The target was general stress protein CsbD, or possibly one domain of it.

Target sequence: MSAGSARLTFTQKALRERWDDVKQQWSDQVSRDFEKNHLLPLDHQTSAAIRAMDKIAEVLHKIRQDCS

Starting nanobody, numbered sequentially along the chain: QVQLVESGGGSVQAGGSLRLSCAASGNTDSILYMGWFRQGPGKEREGVASIHPEYDVTYYTDSVKGRFTISQDNAKNTIYLQMNSLKPEDTAMYFCAGSTNSLGTGLEPEDYDYWGRGTQVTVSS

Co-folded model of the target and the binder:
Amino acid sequence: MSAGSARLTFTQKALRERWDDVKQQWSDQVSRDFEKNHLLPLDHQTSAAIRAMDKIAEVLHKIRQDCS
Amino acid sequence: QVQLVESGGGSVQAGGSLRLSCAASGNTDSILYMGWFRQGPGKEREGVASIHPEYDVTYYTDSVKGRFTISQDNAKNTIYLQMNSLKPEDTAMYFCAGSTNSLGTGLEPEDYDYWGRGTQVTVSS
């Protein structure tokens, strides 16, 4: 039921870690523009998706408990 | 090593406004994201608004969009939350938070490393 959100969370944190590594070696206006315009919005949208998946899983779990 | 101090909380009638401030001190160069969170009675702490100071990128939870505005004072390591059109459901302890993560999502409490002690906001009908 919630395995999908756990995998997405893991991937999000892996991306954060990789980006921190990249920034140690690449820090110019191009890398800052990429972070601002692409990575920050992606990270925000990913977190919103994880929250929505967890909320849906909670609702489905409650429905199955009520039918048991 | 970083200290966050909130101020500006209080009681107000529904429809009113409040402005919260959060001043950061100590090793503030390590903070890459700042945000406001709130926790109502018997509820989990939830993200309200966040700002990435370098890029001036902001995010808001849906329930406050159009009513709340996060902003910063670049010279003072201070962020603000202007809260307009307040509703009783906005009643909560409001916390300032700071993150050392370059991509921290802004609205998830687990992504923040430093927390203030909170300031109470009470909105009566």

All structures and changes in binding described here came from computation, not from measurement.

## Round 1: Y55W and D111Q

The binder's Y55, in CDR2, lay against target R32, E35, K36 and L40 and hydrogen-bonded to E35. Its D111, in CDR3, formed a salt bridge with target R16. With both mutated, the design ranked worse, and the starting sequence remained the baseline.

No reliable binding mode emerged. Tryptophan lacks the tyrosine hydroxyl and glutamine lacks the aspartate charge, so either mutation could have been responsible.

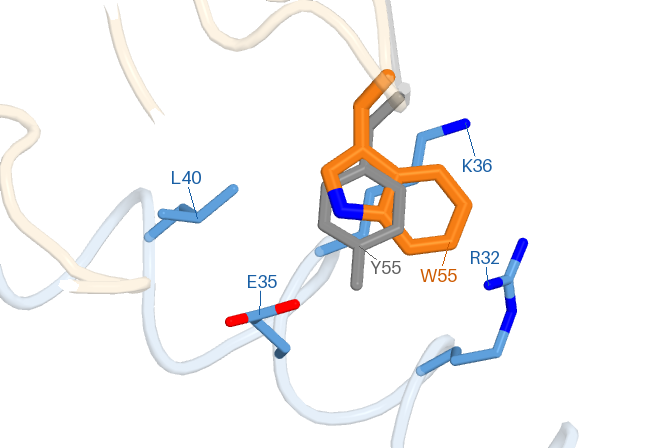
Y55W beside target R32, E35, K36 and L40, with the old side chain gray, the new one orange and target residues blue. Dashes in these pictures mark polar contacts in a single prediction; the discussion ignores those that don't recur across predictions.

## Round 2: T105K

In CDR3, T105 made a backbone hydrogen bond to target D43. Lysine here was predicted to be deleterious and was dropped.

The variant could not be placed with confidence. A long, positive side chain may sit poorly near the target's basic K13 and R16.

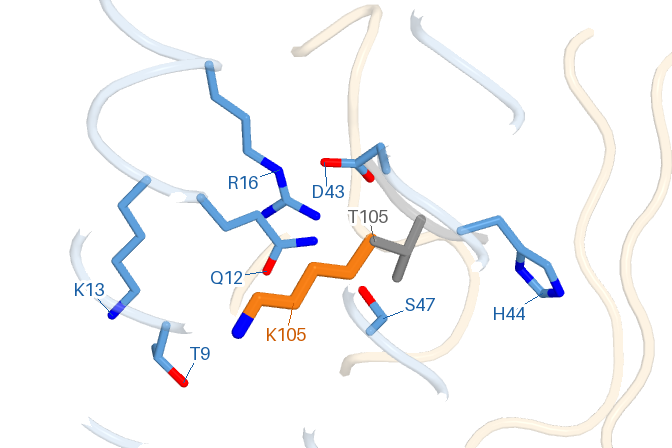
T105K with nearby target residues, including K13, R16, D43 and H44.

## Round 3: V57I

V57 of CDR2 rested against target K36. Lengthening it to isoleucine was predicted to be neutral, so valine stayed.

I57 only grazed target K36 and L40, which suggests that its extra carbon found little to bury.

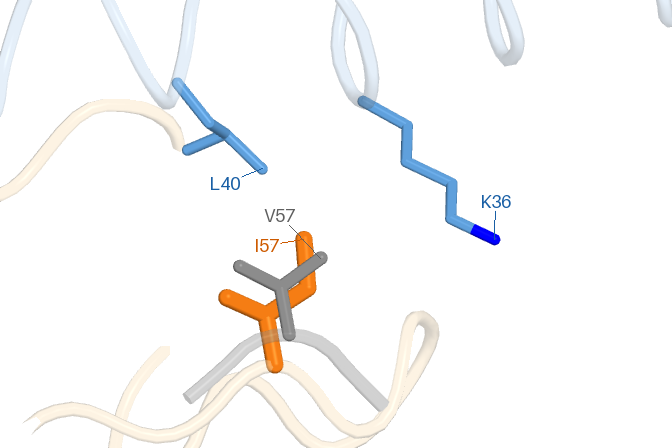
V57I next to target K36 and L40.

## Round 4: Y33T

The CDR1 residue Y33 made only glancing contact with target L40. With threonine in its place, the modelled interface improved, and this design became the baseline.

T33 had no lasting contact of its own, but binder V57 now packed against target L40, and binder N101 against target R16. Removing the ring may have let the neighboring loops settle differently.

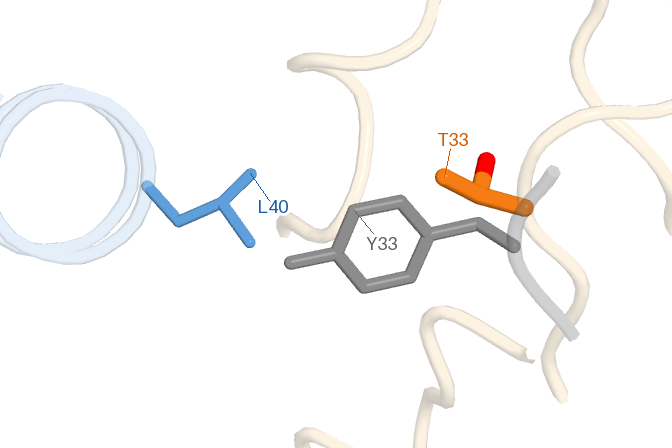
Y33T and target L40.

## Round 5: L103K

L103 of CDR3 nestled among target R16, W19, E35, L39, L40 and D43. The lysine variant ranked far worse and was discarded.

It gave no dependable model of the complex. Target W19, L39 and L40 offer a hydrophobic surface that suits leucine. Burying a charge there, close to R16, probably cost more than the nearby acidic residues could repay.

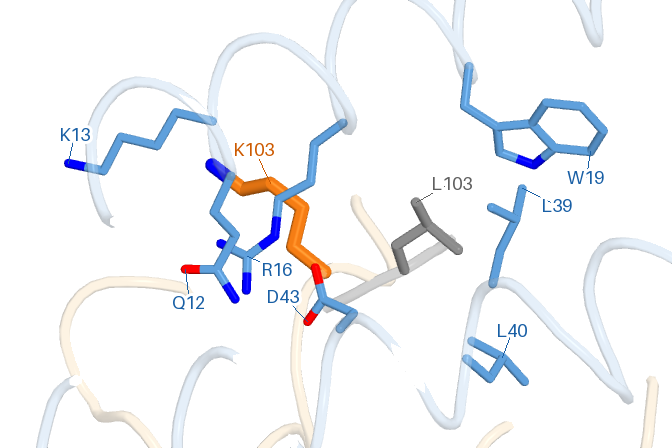
L103K laid onto the earlier design's pose, among target residues including R16, W19, L39 and L40.

## Round 6: L32K

The binder's L32, in CDR1, had no persistent contact with the target. Mutating it to lysine was expected to help, and K32 joined T33 in the baseline.

K32 made no stable contact either, so the contacts do not explain the gain.

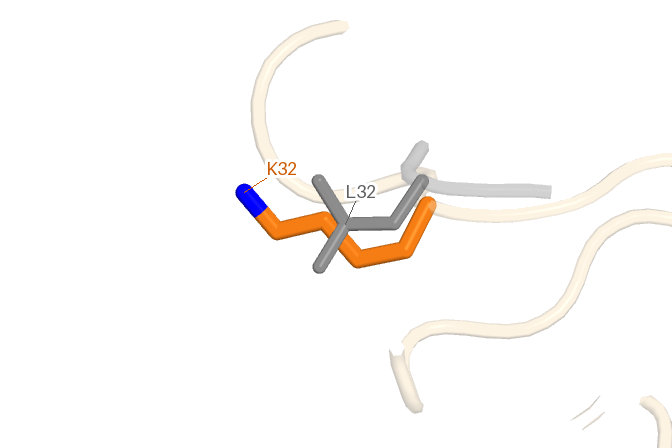
L32K, with no target residue close enough to be drawn.

## Round 7: T105D and D113E

In the baseline, T105 just brushed target L40, D43 and H44, while D113, also in CDR3, had no regular partner. The modelled interaction got weaker with this pair of mutations, and neither was kept.

D105 nevertheless packed against target H44, hydrogen-bonded to it and formed a salt bridge with target R51. Binder G104 gained a backbone hydrogen bond to target D43, and E113 formed nothing lasting. Meanwhile, binder V57, N101 and L103 lost their packing on target L40, R16 and D43, respectively. Those losses may have outweighed the new bonds, but neither mutation could be singled out.

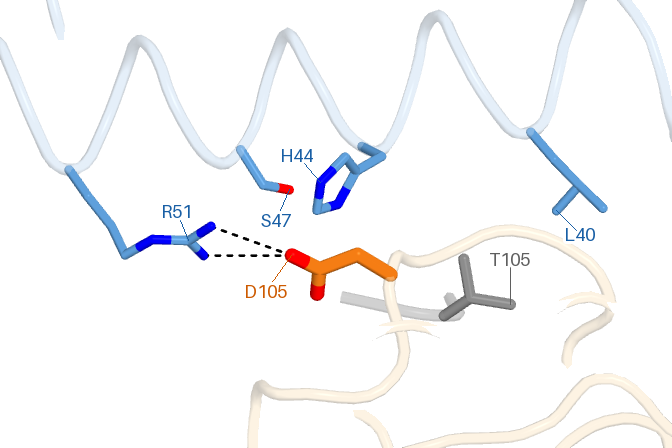
T105D with target L40, H44, S47 and R51.

## Round 8: T33Y and T105D

Tyrosine was restored at binder position 33, where threonine had no steady partner, and aspartate again replaced T105 and its faint contacts with target L40, D43 and H44. This combination ranked better. The new baseline differed from the start by L32K and T105D.

D105 again engaged target H44 and R51, and G104 again bonded to target D43. Y33 held no consistent contact. The packing gained by V57 and N101 in round 4 disappeared, as did a hydrogen bond from binder S102 to target E35. Aspartate is a natural partner for histidine and arginine, yet it had made the same contacts in round 7. The different result presumably involved position 33, position 113 or both.

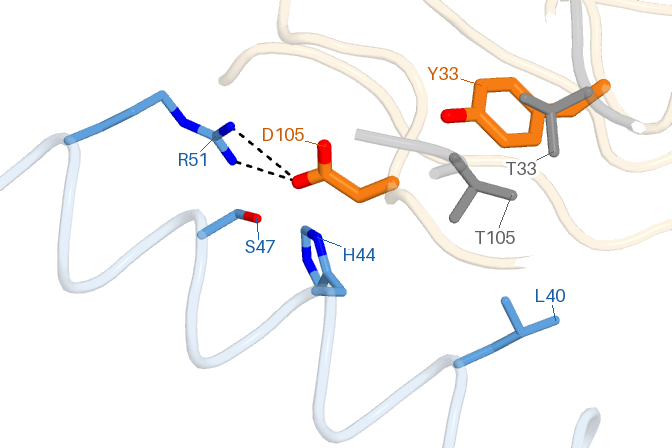
T105D and T33Y with target L40, H44, S47 and R51.

## Round 9: D105G

Glycine removed the binder side chain that reached target H44 and R51. The modelled interface deteriorated, and D105 was retained.

G105 no longer held onto the target. Binder S102 lost its hydrogen bond to target K23, G104 lost its bond to D43, and L103 traded packing on L40 for D43, while Y33 moved against L40. This single mutation showed that aspartate was favored over glycine, probably both for its own bonds and for steadying the loop.

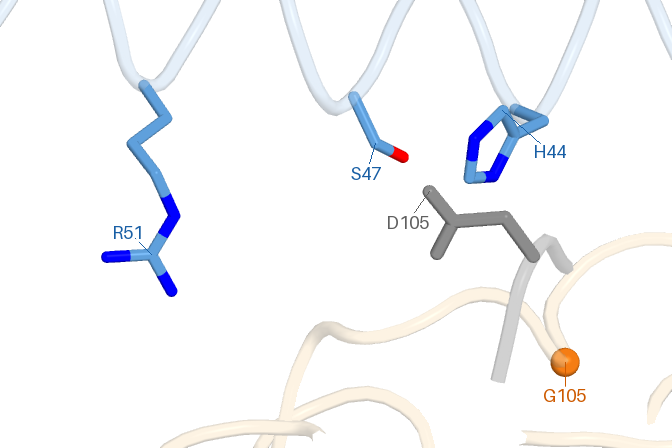
D105G near target H44, S47 and R51.

## Round 10: D111M

The binder's D111 now formed salt bridges with target K13 and R16. Methionine was predicted to be strongly deleterious, leaving the baseline unchanged.

The position of the variant on the target was uncertain. An uncharged side chain cannot compensate this basic patch, and losing the same charge may have contributed to the result of round 1.

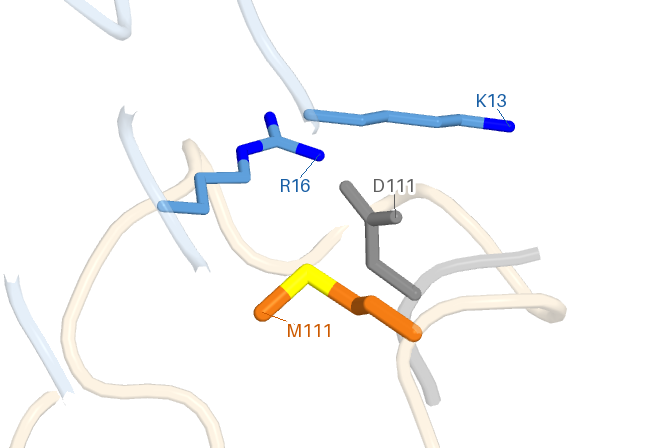
D111M facing target K13 and R16.

## Round 11: Y55F and G104H

Binder Y55 hydrogen-bonded to target E35 and packed against E35, K36 and L40, while G104 in CDR3 bonded through its backbone to target D43. Together the mutations ranked much worse, and both were rejected.

F55 still lay against target R32, E35, K36 and L40, but had no hydroxyl to offer E35. H104 lost the backbone bond and only skimmed R16, L40 and D43. New interactions linked binder E54 to target R32, S102 to E35 and the L103 backbone to R16, evidently without compensating. Either lost hydrogen bond could have mattered.

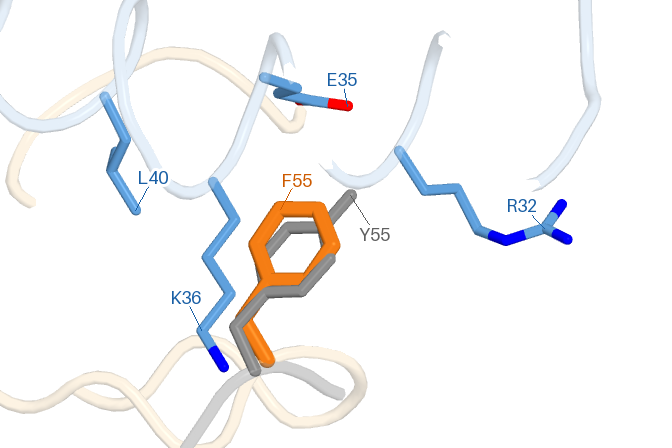
Y55F against target R32, E35, K36 and L40.

## Round 12: G104L

Here G104, with its backbone bond to target D43, was mutated alone. Leucine was expected to hurt severely, so glycine remained.

No convincing complex was obtained. Glycine fits tight spaces and adopts backbone angles that other residues resist, and either property could explain a poor tolerance of both leucine and histidine.

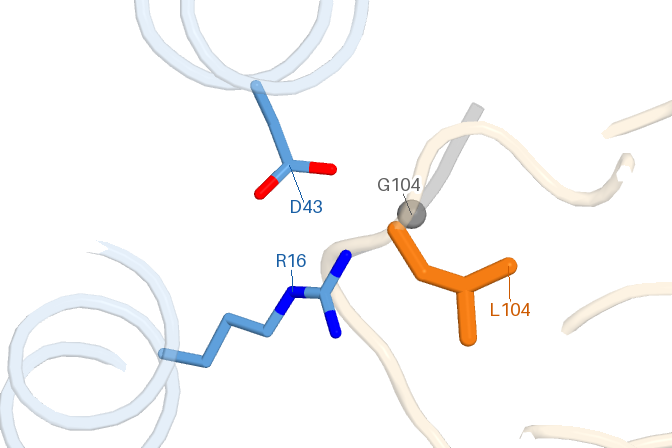
G104L with target R16 and D43.

## Round 13: S102T

S102 of CDR3 hydrogen-bonded to target K23. The threonine variant ranked about the same and was not adopted.

T102 bonded to target D20 instead. A hydroxyl can pair with either lysine or aspartate, so this looked like an even exchange.

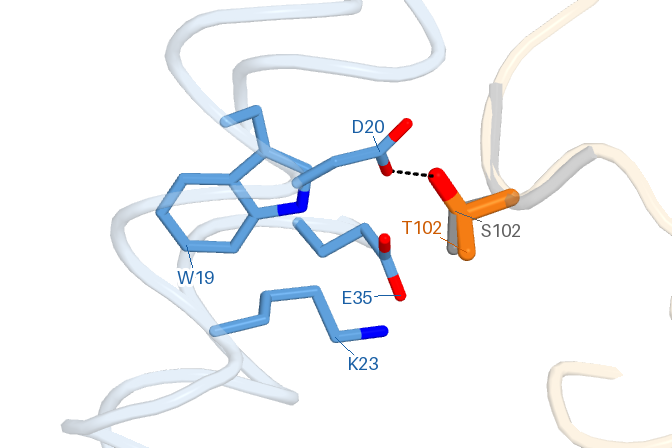
S102T among target W19, D20, K23 and E35.

## Round 14: S99A

S99, near the start of CDR3, made no sustained contact with the target. With alanine the modelled interaction got stronger, and the mutation entered the baseline.

A99 made none either, but binder N101 and the backbone of S102 gained hydrogen bonds to target D20. Binder E54 also came close to the like-charged target E35. The benefit was probably indirect, with the loss of a hydroxyl letting CDR3 lie more favorably against D20.

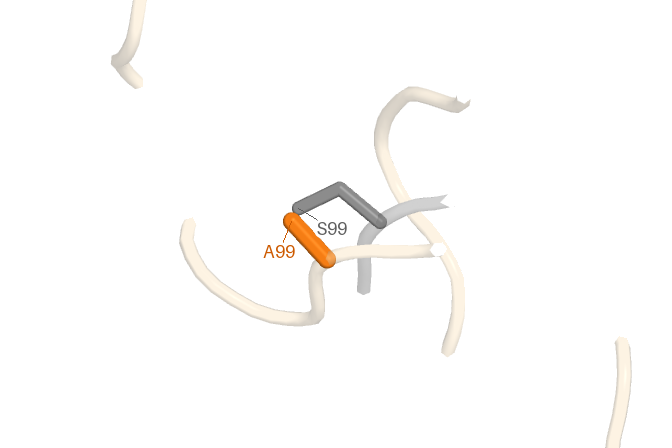
S99A, with no target residue near enough to be shown.

## Round 15: G104L

Leucine was tried at position 104 again, now alongside A99, with G104 still bonded to target D43. The modelled interface deteriorated sharply, and the baseline stood.

This time the contacts could be read. L104 packed against target R16 but lost the bond to D43. Binder S102 gave up its bonds to target D20 for one to E35, while L103 gained a backbone bond to R16 and packing on D43. Even though binder E54 moved away from target E35, the apparent displacement of CDR3 seemed to dominate. Similar shifts of S102 and L103 had accompanied histidine in round 11.

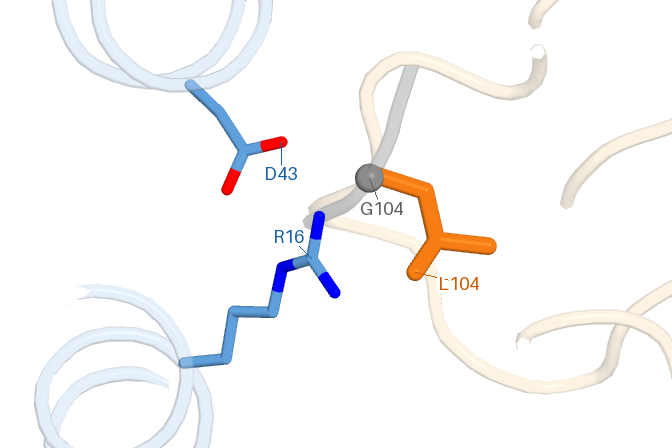
G104L beside target R16 and D43.

## Round 16: S102R

Binder S102 hydrogen-bonded to target D20 and K23, also engaged D20 through its backbone, and packed against K23. Arginine made little difference to the ranking, so serine stayed.

R102 kept the backbone bond, packed against target W19, K23 and E35, and formed a salt bridge with E35. Binder N101 gained a hydrogen bond to target E17. However, the serine's side-chain bonds were gone, and the new positive charge lay close to K23. Gains and costs plausibly cancelled.

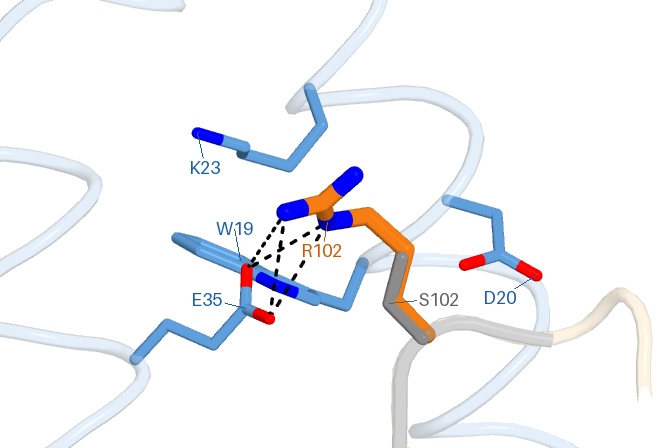
S102R with target W19, D20, K23 and E35.

## Round 17: G104E and D111Y

These mutations replaced binder G104, bonded to target D43, and binder D111, paired with target R16. The design ranked far worse and was set aside.

No trustworthy pose was found. Glutamate would bring bulk and a like charge toward D43, and tyrosine would remove the charge facing R16. Their effects could not be separated, although each position had already proved sensitive on its own.

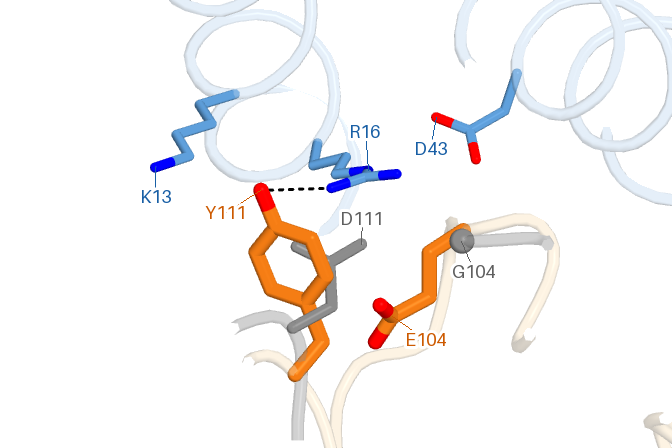
D111Y and G104E with target K13, R16 and D43.

## The resulting design

The best design was the baseline from round 14, carrying L32K, S99A and T105D. It ranked far better than the start, and its interface was predicted with confidence.

Final sequence: QVQLVESGGGSVQAGGSLRLSCAASGNTDSIKYMGWFRQGPGKEREGVASIHPEYDVTYYTDSVKGRFTISQDNAKNTIYLQMNSLKPEDTAMYFCAGATNSLGDGLEPEDYDYWGRGTQVTVSS

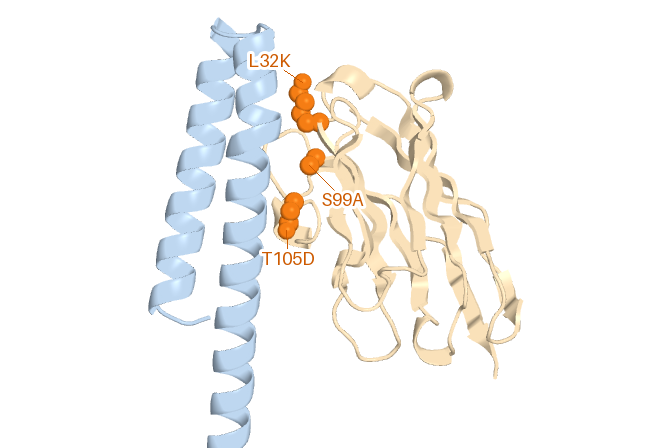
The whole final complex, with the target pale blue, the binder pale orange and side chains that differ from the start as orange spheres.

## What the target favored

The predictions favored a hydrophobic anchor flanked by acidic residues on the target's helices. Binder L103 covered target W19, L39 and L40, and G104 beside it bonded to target D43. Binder D111 answered target R16, while D105 engaged H44 and, with E108, R51. Binder N101 and S102 hydrogen-bonded to target D20, though position 102 also accepted threonine or arginine. In CDR2, Y55 combined packing around target K36 and L40 with a bond to E35, but was never mutated alone. K32 and A99 were expected to help without stable contacts of their own.

The predictions argued against lysine at binder positions 103 and 105, bulky side chains at 104, and removing the negative charge at 105 or 111.